# Building a minibinder around a tyrosine of ElaA

One tyrosine stands out at this site on ElaA, a protein from Schleiferiaceae: side chains from distant parts of a 68-residue minibinder gather around its ring. Every structure and binding outcome here comes from a predictive model, and none has been measured.

The target sequence: MLMIKEVYRFSELSAAKLYEILRIRNEIFVVEQQSVYNDTDGHDLKALHYTYWQEGELIAYSRILPRYTVYPLASIGRVCVRKPHRGQGFGRTLFSESLEILESTFGKQPIKIQAQLYLKTFYESFGFRSITDAYDDCGILHVDMVKD

The starting binder: MSEAEIDAAAQRFVEAFQQEVADSPDADPFDPDYLQRVRERIAARAREQGYPPEVIERLREYLGGFKQ

Here is the predicted structure of the unmutated complex.
Amino acid sequence: MLMIKEVYRFSELSAAKLYEILRIRNEIFVVEQQSVYNDTDGHDLKALHYTYWQEGELIAYSRILPRYTVYPLASIGRVCVRKPHRGQGFGRTLFSESLEILESTFGKQPIKIQAQLYLKTFYESFGFRSITDAYDDCGILHVDMVKD
Amino acid sequence: MSEAEIDAAAQRFVEAFQQEVADSPDADPFDPDYLQRVRERIAARAREQGYPPEVIERLREYLGGFKQ
Repeated sequence: MLMIKEVYRFSELSAAKLYEILRIRNEIFVVEQQSVYNDTDGHDLKALHYTYWQEGELIAYSRILPRYTVYPLASIGRVCVRKPHRGQGFGRTLFSESLEILESTFGKQPIKIQAQLYLKTFYESFGFRSITDAYDDCGILHVDMVKD
Repeated sequence: MSEAEIDAAAQRFVEAFQQEVADSPDADPFDPDYLQRVRERIAARAREQGYPPEVIERLREYLGGFKQ
């Protein structure tokens, strides 16, 4: 099946595409994860929105943020793959490509993430290092990590 | 086993979990179902090596639940 990969600035999103982005984030981070929080946190306007489309369906997404939005450093978040499309390596590929897009668009610079501890070694394979001890966030241990 | 020994053993299995997720060709680090399968595979390995249930419980506590 043909996979279409697109990067959007907020101003380039049609209403329909923005709706699909907010829908996948709501389905996964709020409904599937049973987590009550305001996913539309005010940072989407400055973000790059990286999307995978298959047969017109949005199947994977990440949000790429410049400096001085969530952190003083640039960041990547909201990394997700729609449930039927998991197990095909899309999450790993999406994250790797998001790092490349961040660098090509905003320039080479440090990147910060809040990482689940169980993924620490995964992120280390991309050059991230821990900058905090492990801490609890909503019942899951996390570390903050930076890639220079 | 002492608490320190239980903790040290659990930490080694947490590291084994982390490494398998990082290295596996069919890894999906953001898929909770995949992560649960890896955890149970690691827990089974600990049982096969003779570790007591306390080590497996500590391993599960350190890993917690999985989400994207």

That tyrosine is the target's Tyr118. Nearby, the target offers a largely nonpolar pocket lined by Val79, Gly91, Leu119, Phe122 and Tyr123, a glycine-rich loop from Arg86 to Gly89, and a patch around Gln33 and Ile140 that receives the binder's tail. Each mutant is made from, and compared with, the baseline, meaning the best design so far. Substitutions always refer to the binder.

## The central loop and its surroundings

What happens with P25E/D26F, at two loop positions that have no lasting contact with the target? By the model, the mutant is far less likely to bind. Both new residues merely graze the target's glycine-rich loop. The binder's Asp31 gains a salt bridge to target Arg86, but its Asp33 comes close to the like-charged target Glu32, and its tail loses contacts with target Gln33 and Tyr118. Those indirect costs may outweigh the gain.

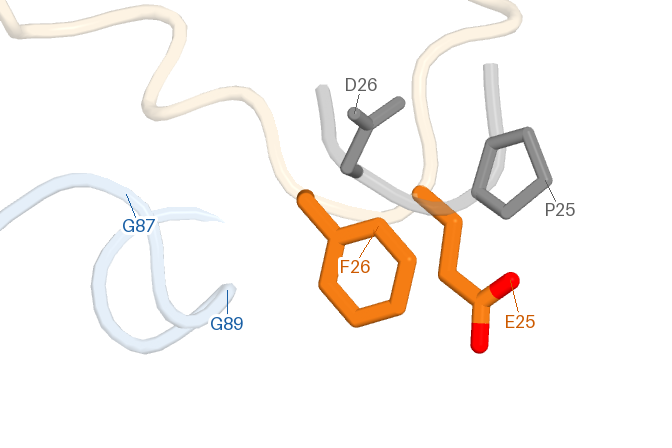
P25E/D26F is shown near target Gly87 and Gly89, with old side chains gray, new ones orange and target residues blue. Only one of the repeated predictions is pictured each time, with dashes for its possible hydrogen bonds; the text counts only contacts that most of the models share.

How about A22E/F30Y/L35E/Y62N? Binder Ala22 lies against target Thr121 and Phe122, Phe30 fills the pocket, Leu35 meets target Tyr118, and Tyr62 brushes target Leu141. Together the substitutions are expected to reduce affinity sharply, and the binder cannot be placed reliably. Putting charges at two packing positions is a plausible cause, though no substitution is tested alone.

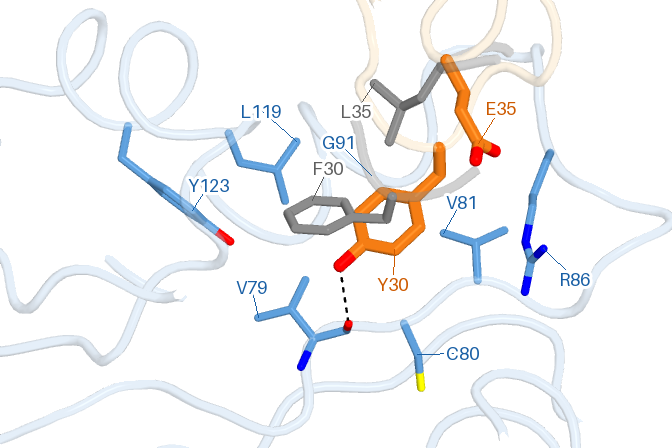
F30Y/L35E appears with target residues including Val79, Leu119 and Tyr123.

Does E15A/D26F matter, when neither acidic residue keeps a hold on the target? This mutant is less likely to bind, according to the model. Ala15 makes no steady contact, and Phe26 only skims target Gly87 and Gly89. The cost may lie elsewhere: binder Phe30 loses its packing with target Tyr123, and Gln68 its hydrogen bond to the backbone of target Val81.

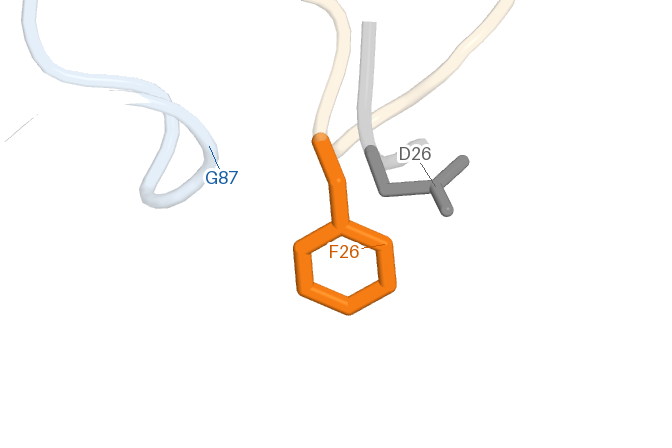
D26F is drawn beside target Gly87.

## The Tyr118 face and the binder's tail

What follows from F17D/Q68N? Phe17 rests on target Tyr118, while Gln68 touches target Ile28 and Cys80 and hydrogen-bonds with target Gln33 and Val81. Affinity is expected to fall greatly, and no dependable binding arrangement emerges. Aspartate is probably a poor stand-in for an aromatic ring, and the shorter asparagine may not reach glutamine's partners.

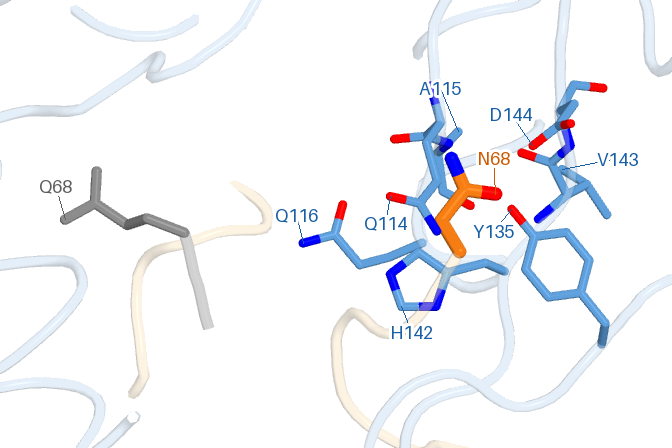
Q68N, with the mutant laid onto the baseline's pose, is shown near target Gln116, Tyr135 and His142.

Now what of P29W/G65V, where Pro29 sits against target Leu119 and Phe122, and Gly65 lightly touches target Tyr118 and Ile140? The model finds binding far less likely and leaves the binder's position uncertain. Tryptophan may crowd the proline's space while removing its restraint on the loop, but valine could also contribute.

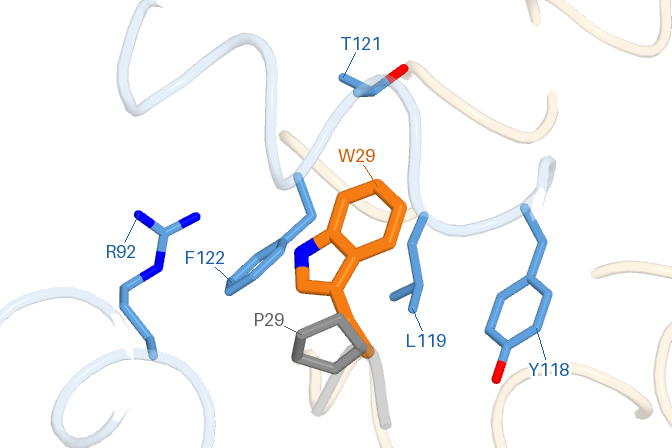
P29W is seen among target Arg92, Tyr118, Leu119, Thr121 and Phe122.

Binder Gln18 hydrogen-bonds to the backbone of target Leu117 and leans on target Tyr118, while Gln19 just reaches target Thr121. What does Q18G/Q19Y do? It is expected to reduce affinity substantially, with no trustworthy complex predicted. Glycine has no side chain to make that bond and tends to loosen helices, which offers a likely explanation without excluding a role for the tyrosine.

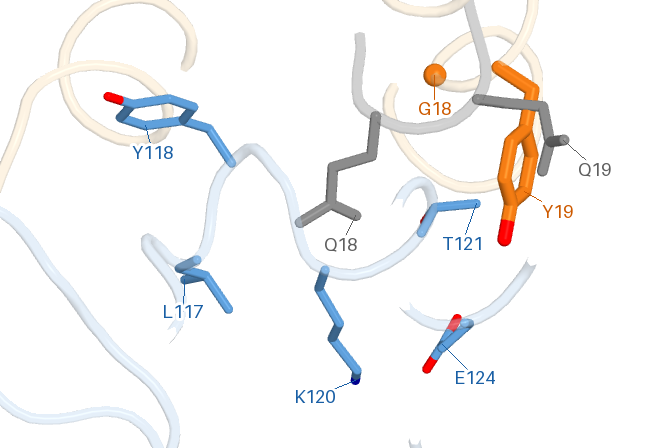
Q18G/Q19Y is laid onto the baseline's pose beside target Leu117, Tyr118 and Thr121.

How does the tail respond to K67R/Q68E? Lys67 lies along target Gln33 and Ile140, its backbone bonded to target Tyr118, and Gln68 has its bonds to target Gln33 and Val81. Binding becomes much less likely in the model. Neither new residue holds a contact, and the binder shifts, bringing its Asp28 against target Gly89 and Gly91 while losing backbone bonds to target Arg92. Similar size seems insufficient to keep this tail seated.

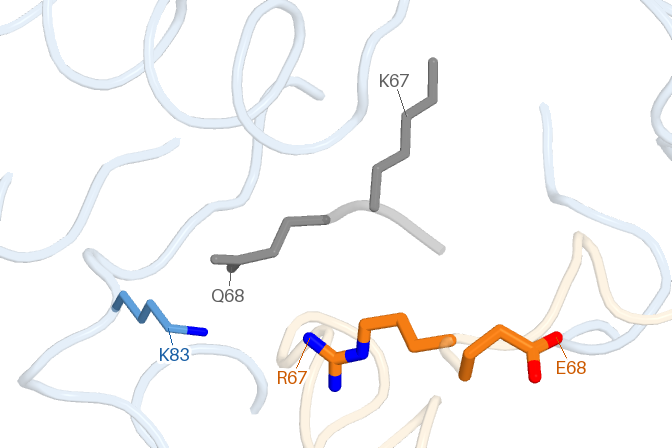
K67R/Q68E is shown near target Lys83, with the old binder laid onto the new pose.

What would you expect of P25E/G65P, given that Pro25 has no steady partner and Gly65 only brushes target Tyr118 and Ile140? The pair is expected to enhance affinity, and both substitutions enter the baseline. Pro65 now rests against target Ile140, Glu25 grazes target Gly89 and Arg92, and binder Asp28 meets target Arg86. Proline may add nonpolar surface and stiffen the tail, although its effect cannot be separated from that of Glu25.

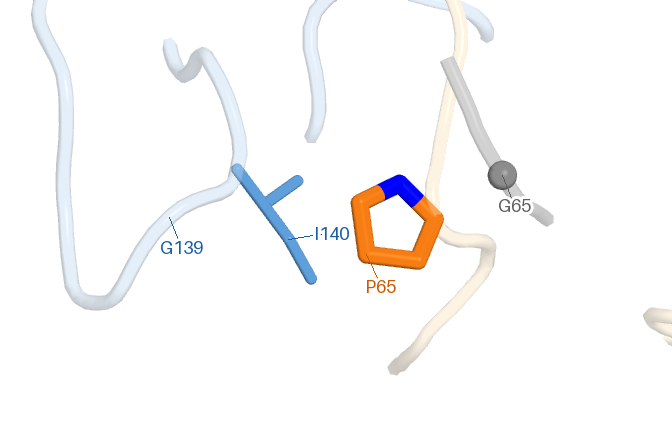
G65P is drawn with target Gly139 and Ile140.

## The glycine-rich loop, the pocket and their neighbors

Where does D26F/A27G/R37E/R39M lead? In this baseline, Asp26 and Ala27 skim the target's glycine-rich loop, and the two arginines in the second helix make no lasting contact. The model rates the mutant more likely to bind, so all four substitutions carry forward. Phe26 packs against target Gln88 and forms a backbone-to-backbone hydrogen bond with target Gly89. The other new residues stay out of steady contact, and binder Asp28 leaves target Arg86. Since Phe26 only grazed this loop in earlier mutants, its fit seems to depend on context, perhaps the flexibility of Gly27.

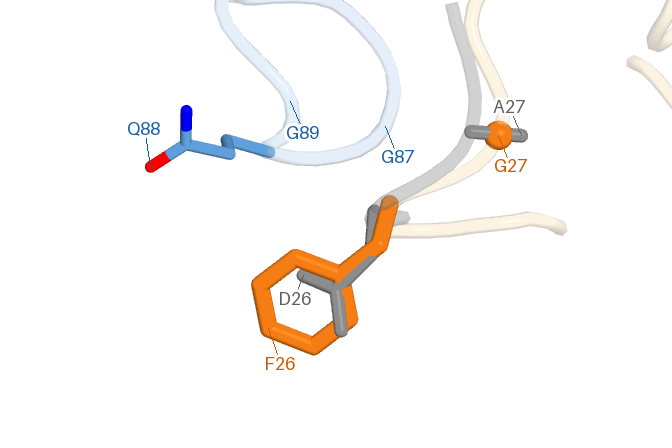
D26F/A27G appears alongside target Gly87, Gln88 and Gly89.

And F17W/E25N/F30Y/L35Q? Phe17 and Leu35 both contact target Tyr118, Glu25 grazes target Gly89 and Arg92, and Phe30 occupies the pocket. A large reduction in affinity is expected, and the prediction settles on no reliable placement. A bulkier ring and a polar amide could disturb the packing around Tyr118, but four simultaneous changes leave the cause open.

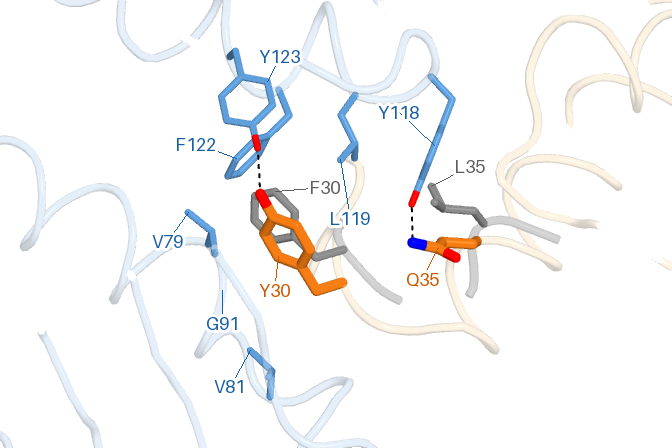
F30Y/L35Q is shown with target residues including Val79, Tyr118, Phe122 and Tyr123.

What comes of V21T/F26L, when the backbone of Val21 bonds to target Arg92 and Phe26 engages target Gln88 and Gly89? This mutant is far less likely to bind, by the model. Thr21 makes only glancing contact with target Tyr118, and Leu26 keeps no partner. Leucine may lack the broad face that suits this loop, and threonine may unsettle the first helix.

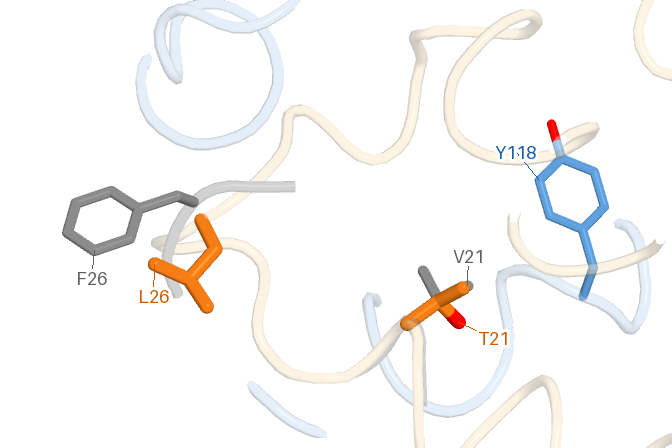
V21T/F26L is drawn with target Tyr118, the old binder laid onto the new pose.

How does Q18H/Q19V/D31Y/K67H fare? The glutamines face target Leu117, Tyr118 and Thr121, and Asp31 forms a salt bridge with target Arg86. Lys67 contacts target Gln33 and Ile140, with backbone bonds to target Gln116 and Tyr118. The set is expected to reduce affinity markedly, and no credible pose remains. Tyrosine cannot keep the salt bridge, and histidine rings may fit poorly where flexible chains lay.

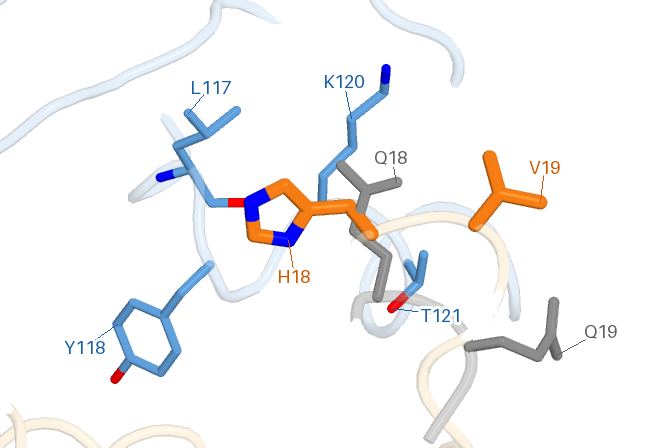
Q18H/Q19V is seen beside target Leu117, Tyr118, Lys120 and Thr121.

What about F30Y/I42T, with Phe30 in the pocket and Ile42 making no steady target contact? By the model, binding is more likely, and both substitutions join the baseline. Tyr30 keeps the packing with target Val79, Gly91, Leu119 and Tyr123, gives up target Phe122, and adds a hydrogen bond to Tyr123. A hydroxyl finding a partner in the pocket is the probable benefit, though Thr42, also out of contact, could act indirectly. The earlier mutants containing F30Y may therefore have suffered from their other substitutions.

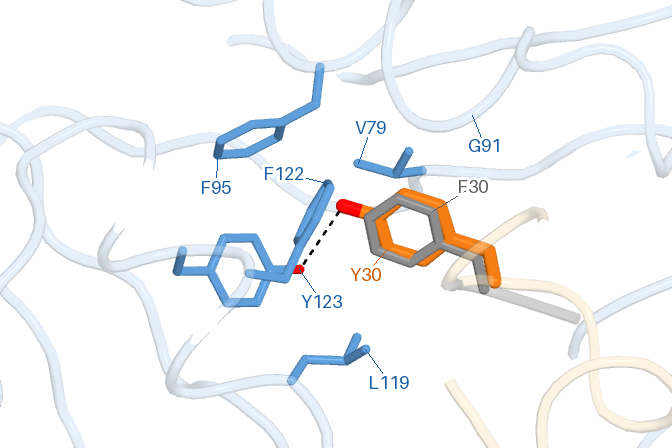
F30Y is shown among target Val79, Gly91, Phe95, Leu119, Phe122 and Tyr123.

Does the site distinguish close chemical relatives, as in L35I/K67R? Leu35 touches target Tyr118, and Lys67 links the tail to target Gln33, Gln116, Tyr118 and Ile140. The substitutions are expected to reduce affinity greatly. Yet both new residues keep those contacts, while binder Gln68 gains packing with target Gln33 and binder Tyr62 parts from target Leu141. These small changes do not explain so large an effect.

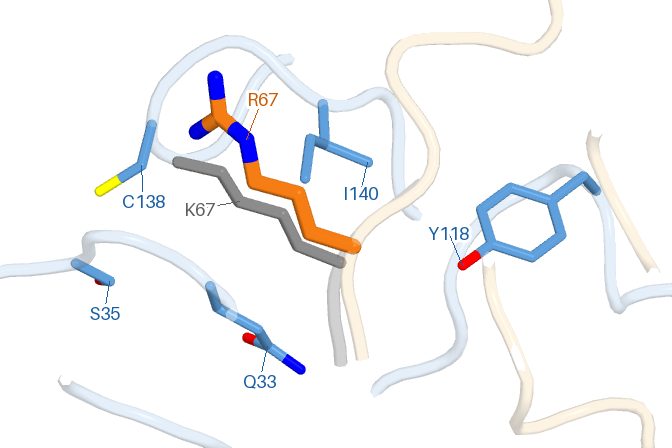
K67R appears with target residues including Gln33, Tyr118 and Ile140.

What if Y30S/D31W replaces the pocket's occupant, Tyr30, and its neighbor Asp31, which lies against target Arg86? The model makes this mutant much less likely to bind and cannot position it with confidence. Serine presumably leaves the pocket mostly empty, and a large ring at the next position does not appear to compensate.

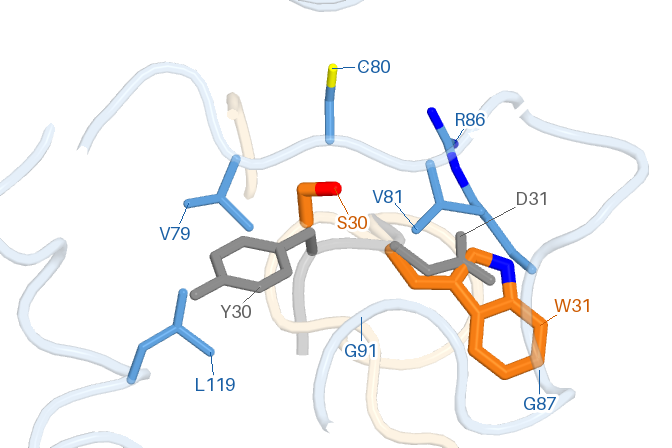
Y30S/D31W is drawn near target Val79, Arg86, Gly91 and Leu119.

## Where the binder's helices meet the target

Binder Ala22 nestles against target Thr121 and Phe122, its backbone bonded to target Arg92, and Lys67 still spans target Gln33 and Ile140. What is the effect of A22I/K67F? Predicted affinity drops steeply, with no well-defined complex. Branched isoleucine may need more room than alanine's place allows, and phenylalanine may be too rigid to follow lysine's path.

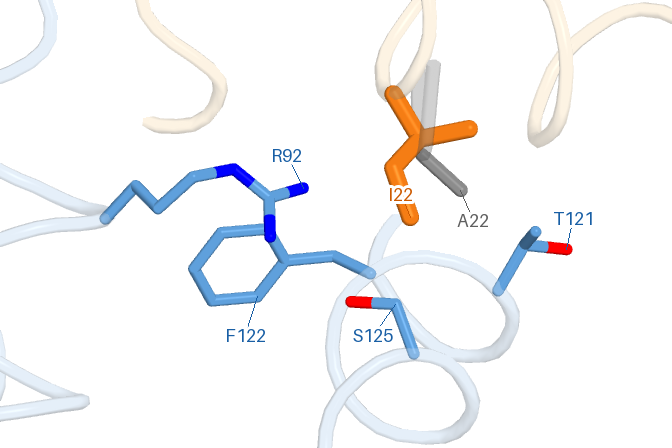
A22I is shown with target Arg92, Thr121, Phe122 and Ser125.

How does A22W/D31N compare, changing the same alanine along with the aspartate beside target Arg86? Binding is again far less likely by the model, and the pose is unresolved. Tryptophan could well be too large for this close approach, while asparagine gives up the charge that complements the arginine.

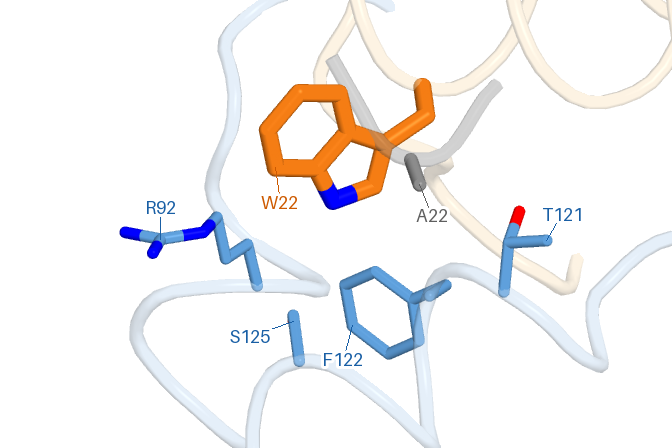
A22W is seen against target Arg92, Thr121, Phe122 and Ser125.

What does P32T/L35D bring, where Pro32 lightly contacts target Glu32 and Arg86, and Leu35 rests on target Tyr118? It is expected to reduce affinity by a wide margin. Thr32 does hydrogen-bond to target Glu32, and Asp35 both touches and hydrogen-bonds to target Tyr118. However, contacts rearrange elsewhere, with binder Tyr30, Tyr62 and Pro65 losing target Gly91, Leu141 and Ile140 respectively. New hydrogen bonds may not repay the lost packing and the cost of partly burying a charge.

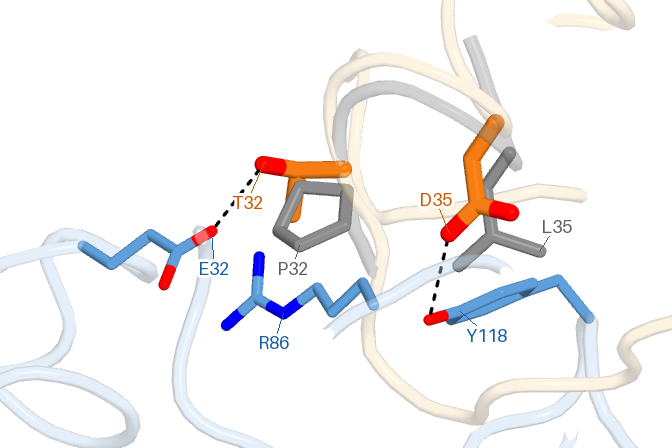
P32T/L35D appears with target Glu32, Arg86 and Tyr118.

And what of A22S/L63E, with Ala22 against target Thr121 and Phe122, and Leu63 against target Tyr118? The mutant is much less likely to bind in the model, which offers no secure placement. Glutamate probably disrupts the nonpolar group around Tyr118. Serine adds only a hydroxyl, so any cost at position 22 may involve polarity as well as size.

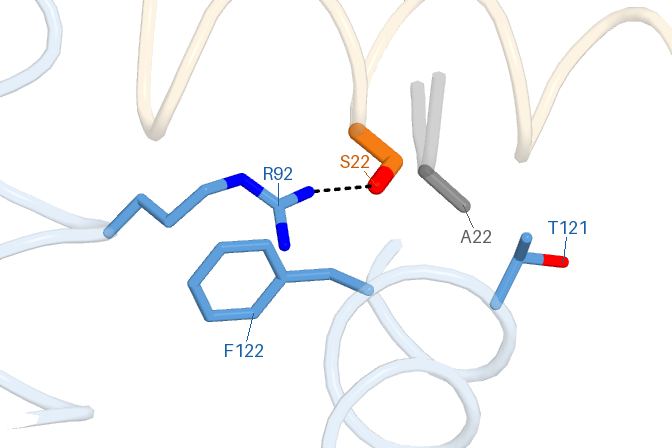
A22S is drawn beside target Arg92, Thr121 and Phe122.

## The interface as a whole

The best design is the baseline reached with F30Y/I42T. It carries P25E/D26F/A27G/F30Y/R37E/R39M/I42T/G65P and, by the model, is far more likely to bind than the starting binder, with a confidently predicted interface.

Its sequence: MSEAEIDAAAQRFVEAFQQEVADSEFGDPYDPDYLQEVMERTAARAREQGYPPEVIERLREYLGPFKQ

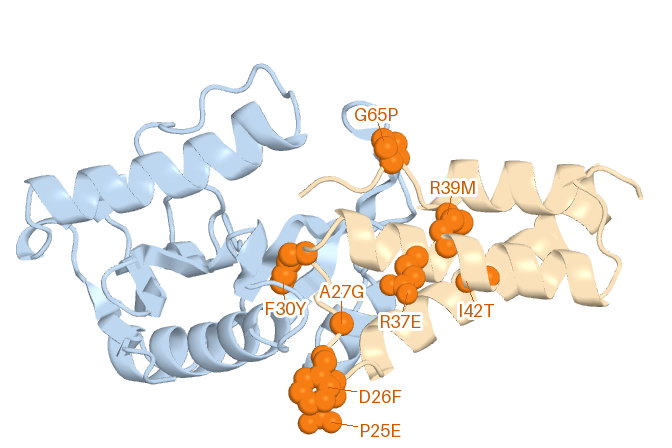
The whole final complex shows the target in pale blue, the binder in pale orange and the side chains that differ from the start as orange spheres.

So what does ElaA want from a binder? Since every mutant combines substitutions, the preferences at single positions are inferences. Around target Tyr118, the predictions favor a nonpolar collar of binder Phe17, Leu35, Leu63 and Phe66, with Gln18 bonding to the backbone of target Leu117. In the pocket they favor an aromatic ring at binder position 30, preferably a tyrosine that can bond to target Tyr123. Beside target Phe122, they favor the binder's compact Ala22 and Pro29.

At the edges, the favored binder lays Phe26, followed by glycine, along target Gln88 and Gly89, and keeps an acidic Asp31 by target Arg86. Its tail sets Pro65 on target Ile140 and retains the long, flexible Lys67 and Gln68, which combine packing with hydrogen bonds.

The predictions disfavor charged or polar residues in the collar, a small side chain in the pocket, anything tried in place of Ala22, and even conservative replacements at positions 67 and 68. They favor an added hydrogen bond when the packing around it largely survives.